The binder covered a largely hydrophobic surface on a helix-turn-helix transcriptional regulator from Chloroflexota, formed by helices near the start of the chain and another toward its end. None of the binders was made or assayed, so all structures and binding effects here are predictions.

Target: MMTDYDDLTLYFKALAHPARLQILDMLRRGEVCVCHIETALRKRQPYVSQQLMLLREAGLVESRKEGLQVYYRLADTRIADILEATCGSLSHSEHKPLKDCPCPVCTAESVSA

Starting binder: SNKKVKKAKKKLRKFAKKLSKKKSKSKRRIIARTARRADRALDLLAKIIDDNEEELLKYFLTFLMTVIKLMAN

The binder's third helix supplied most contacts, running from target Y5 past F12 and A16 to L21 and C87. Its second helix reached target Y5 and A85.

Per the model, Y59R probably impaired recognition of the target severely. Binder Y59, in helix 3, had lain against target T9, F12 and K13, and with arginine no reliable complex emerged. The mutation presumably cost an aromatic face suited to F12 while bringing positive charge near K13.

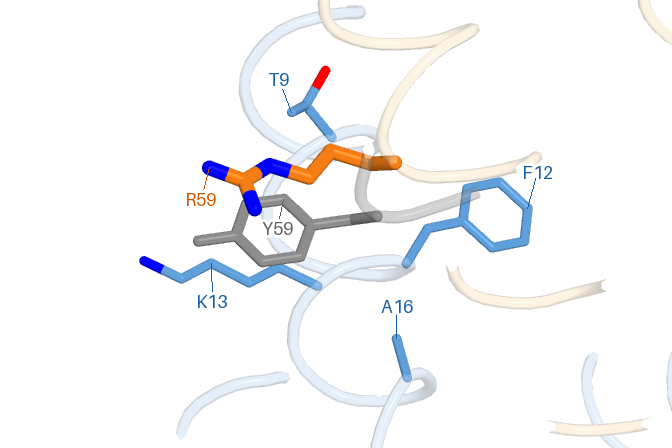
Y59R beside target T9, F12, K13 and A16, with the old side chain gray, the new one orange and target residues blue. Only one of the repeated predictions is pictured each time, with dashes for its possible hydrogen bonds; the text counts only contacts that most of the models share.

From what the model said, I48S likely diminished binding. Binder I48, in helix 2, had hydrogen-bonded to target Y5 through its backbone, whereas the serine variant could not be placed with confidence. Serine has the same backbone groups, so the larger side chain may have helped hold them in position.

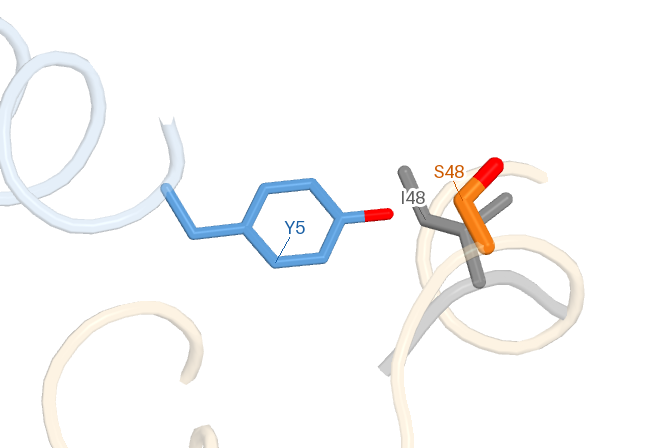
I48S near target Y5.

With L56M, the complex was predicted to form much less readily. The helix 3 leucine had nestled against target Y5, L8 and T9, and methionine left the docking uncertain. Both are hydrophobic, which suggests that this site preferred leucine's compact, branched shape to a flexible chain.

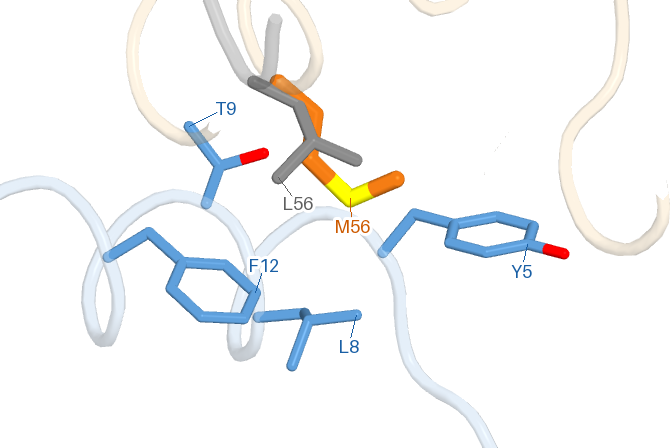
L56M among target Y5, L8, T9 and F12.

T66E made predicted binding stronger, and this candidate became the current lead. In helix 3, threonine had touched target P18 and L21. Glutamate kept only P18, while binder V67 picked up L21. No salt bridge appeared, so the gain may have come from the helix settling differently, with valine against the hydrophobic L21.

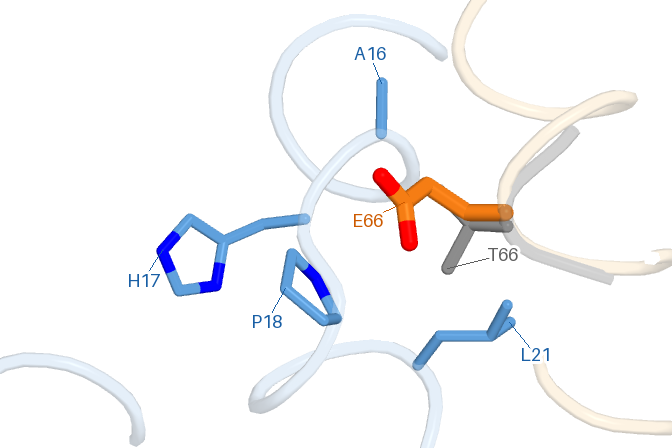
T66E beside target A16, H17, P18 and L21.

The E53Q form was expected to grip the target more tightly, and it took over as the current lead. This binder loop residue rested on target Y5 before and after, while neighboring I49 lost its contact there. The contacts did not explain the gain, though a neutral amide might be more comfortable near the target's acidic N-terminal stretch.

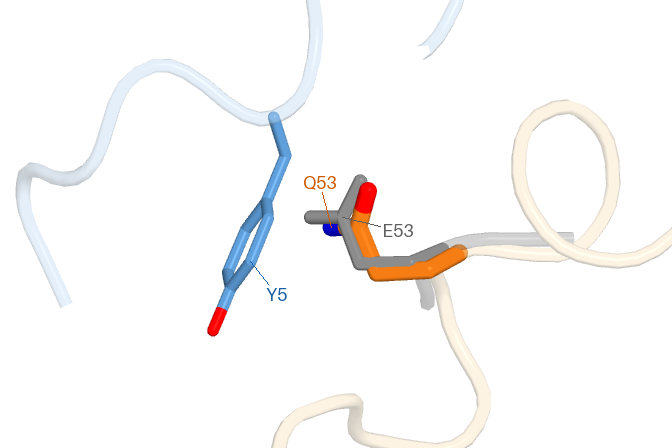
E53Q next to target Y5.

L70P sent computed binding sharply downward. Binder L70, near the end of helix 3, had leaned on target L21 and D25, but proline made no lasting contact. It lacks leucine's reach and a backbone NH, so it probably both withdrew packing and distorted the helix.

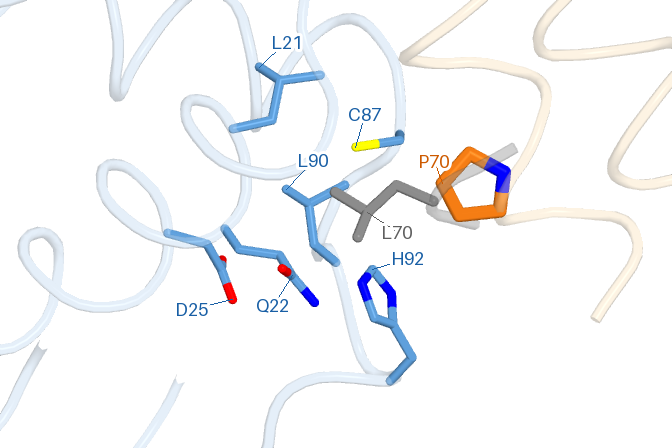
L70P with target L21, Q22, D25 and C87.

Per the model, A38L, E66A and K69I together probably did serious harm to recognition. Of these binder residues, only E66 had steadily touched the target, at P18, unlike A38 in helix 2 and K69 in helix 3. The candidate had no dependable binding mode, and this comparison alone could not single out a cause.

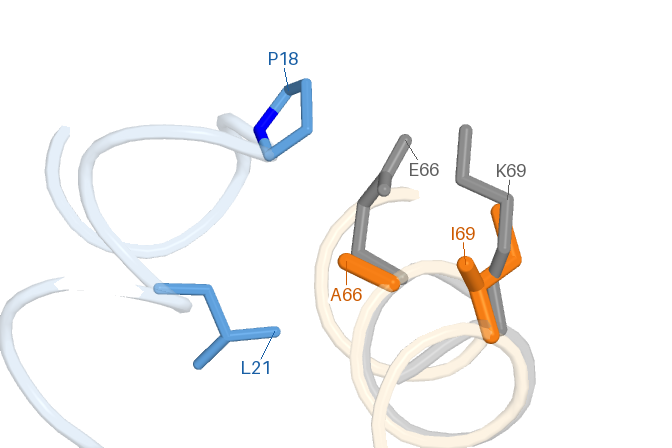
E66A and K69I near target P18 and L21, with the variant laid onto the earlier design's pose.

The model suggested that I48Y likely had little effect on binding, and the current lead stayed. Tyrosine preserved the backbone hydrogen bond to target Y5, and binder L56 gained a contact with target T9. Set beside the serine result, this implied that position 48 needed bulk more than a particular shape.

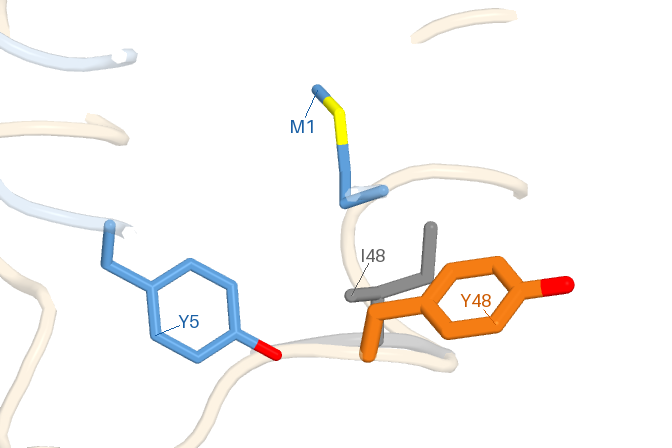
I48Y near target M1 and Y5.

Upon introducing R37L, Q53E and F60W, the modelled complex formed far less readily. Binder R37 in helix 2 had lain against target T86, Q53 against Y5, and F60 in helix 3 against F12, but the variant found no convincing placement. Q53E undid an earlier gain and tryptophan might have crowded F12, although their shares could not be separated.

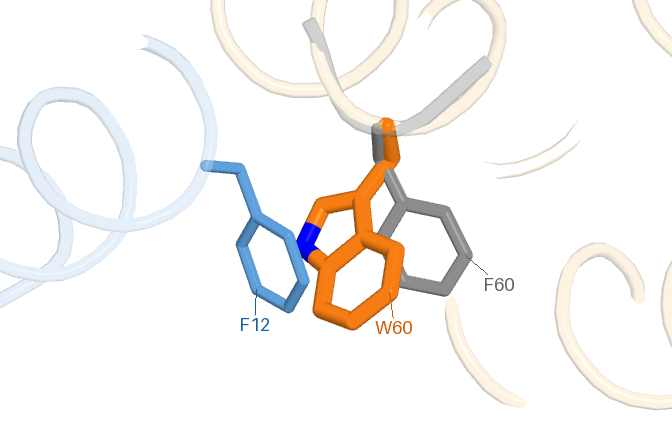
F60W beside target F12, with the variant laid onto the earlier design's pose.

R37M, Y59S and F60L together made predicted binding much weaker. The original side chains had met target T86 (R37), T9, F12 and K13 (Y59), and F12 again (F60). Without them the model could not settle on a complex. Stripping both aromatic rings from around F12 was a plausible cause, but the change at 37 may also have mattered.

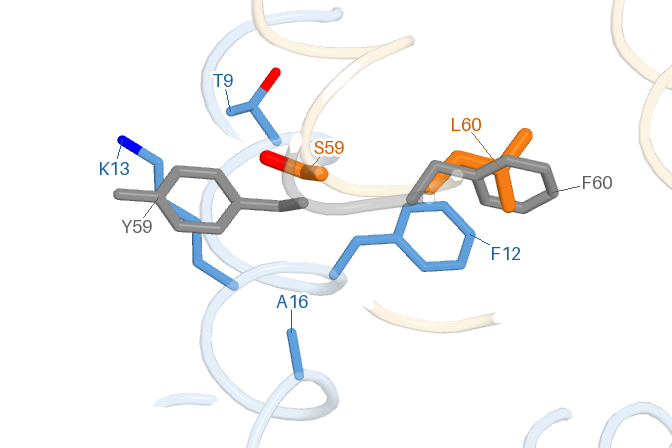
Y59S and F60L with target T9, F12, K13 and A16.

The form carrying L44S, K69I and L70F was predicted to hold the target more tightly, and all three mutations passed into the current lead. Binder positions 44, in helix 2, and 69 made no persistent target contact before or after. F70 kept leucine's contacts with target L21 and D25 and added Q22, while binder E55 gained T9. The broader ring was an appealing explanation, but it was never tried alone.

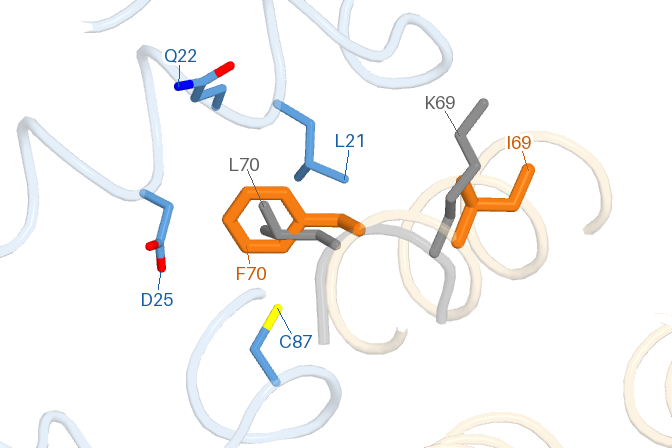
L70F and K69I near target L21, Q22, D25 and C87.

With A38L alone, computed binding moved neither up nor down appreciably, so the mutation was not kept. Leucine reached target T86, which alanine had not, and binder F63 also met T86. Binder R37 traded its packing on T86 for hydrogen bonds to the backbone of target A85 and T86, while V67 lost L21. These gains and losses apparently cancelled.

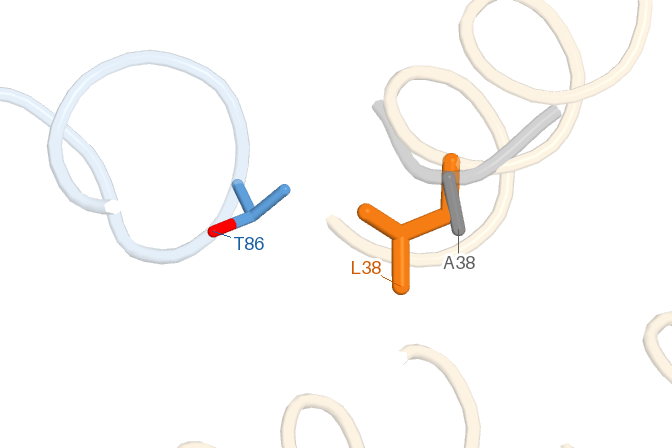
A38L beside target T86.

Per the model, T34I probably impaired recognition badly. Threonine and isoleucine alike only grazed target T86 from helix 2, but binder R37 lost its packing against that residue. This small change in contacts did not account for so large a drop.

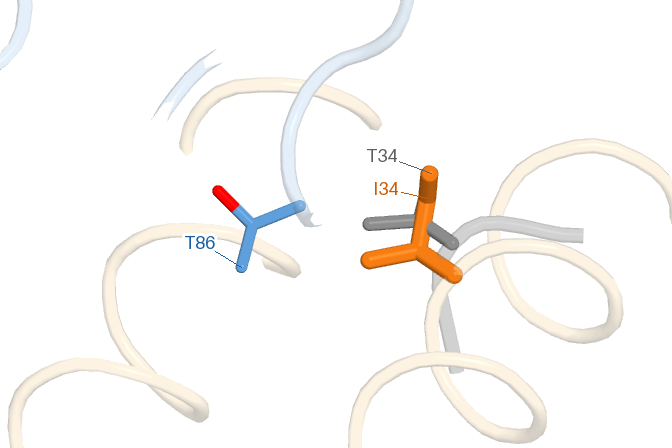
T34I near target T86.

By the model's account, E66A likely reduced binding greatly. In the current lead, E66 lay against target A16, and with alanine no trustworthy pose remained. Since threonine had also supported a complex, this position may have needed a polar side chain with more reach than a methyl group. The result also made E66A a suspect in the earlier combination with A38L and K69I.

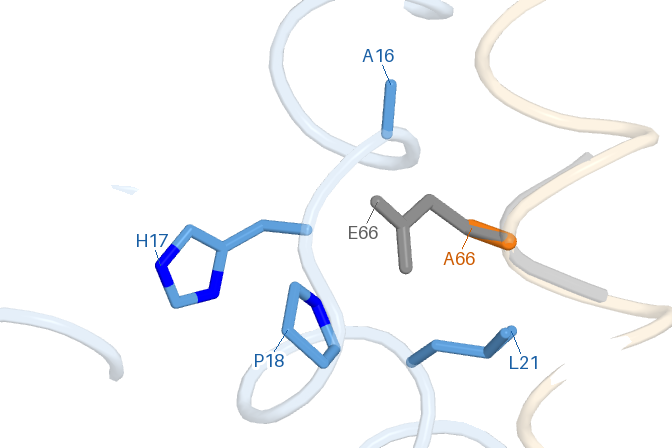
E66A with target A16, H17, P18 and L21, the variant laid onto the earlier design's pose.

When L19A, L45F and E66A were combined, the complex was predicted to form far less readily. Binder L19 in helix 1 and L45 in helix 2 had no regular target contact, whereas E66 had touched A16. The docking again became uncertain. E66A alone had been enough for that, and the other mutations evidently did not rescue it.

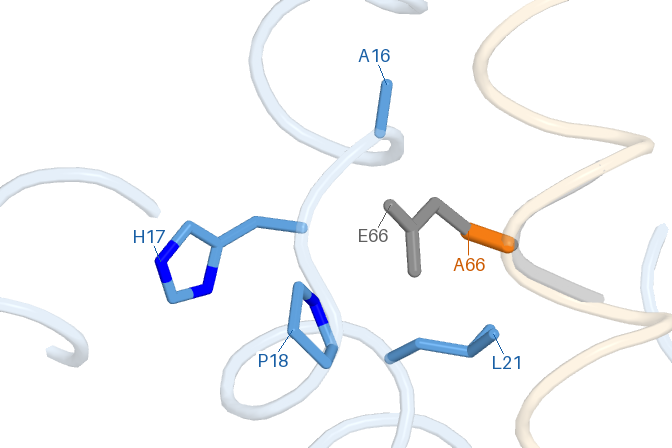
E66A from this combination near target A16, H17, P18 and L21, with the variant laid onto the earlier design's pose.

Y59D, E66Y and V67I together made expected binding far weaker. Along helix 3, Y59 had covered target T9, F12 and K13, E66 had met A16, and V67 had touched L21, T86 and C87. The variant gave no credible pose. A short, charged aspartate seemed a poor partner for F12, consistent with the other Y59 replacements, but its effect was not isolated.

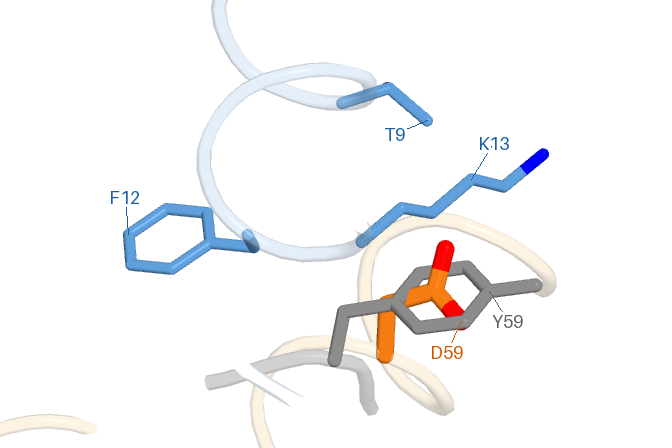
Y59D beside target T9, F12 and K13.

The best design overall carried L44S, E53Q, T66E, K69I and L70F. It was predicted to bind far better than the starting binder, with a confidently modelled interface.

Final binder: SNKKVKKAKKKLRKFAKKLSKKKSKSKRRIIARTARRADRALDSLAKIIDDNQEELLKYFLTFLMEVIIFMAN

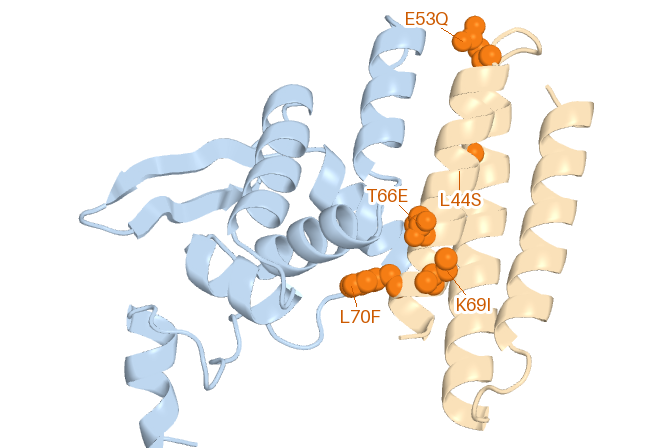
The whole final complex, with the target pale blue, the binder pale orange and side chains that differ from the start as orange spheres.

For this target, the predictions favored a helix presenting a mostly hydrophobic face. On the binder, that meant leucine at 56 against target Y5 and L8, and aromatic rings at 59, 60 and 63 around target F12. Farther along, V67 and M71 met target C87, and a large hydrophobic residue at 70 covered L21, Q22 and D25. Support for F60, V67 and F70 came from combined mutations, and for F63 and M71 from contacts alone.

At the margins, the predictions favored glutamate at binder position 66 near target A16, glutamine at 53 and a bulky residue at 48 near Y5, and retaining T34 and R37 beside T86. They argued against serine at 48, methionine at 56, arginine or other loss of the ring at 59, alanine at 66, proline at 70 and isoleucine at 34.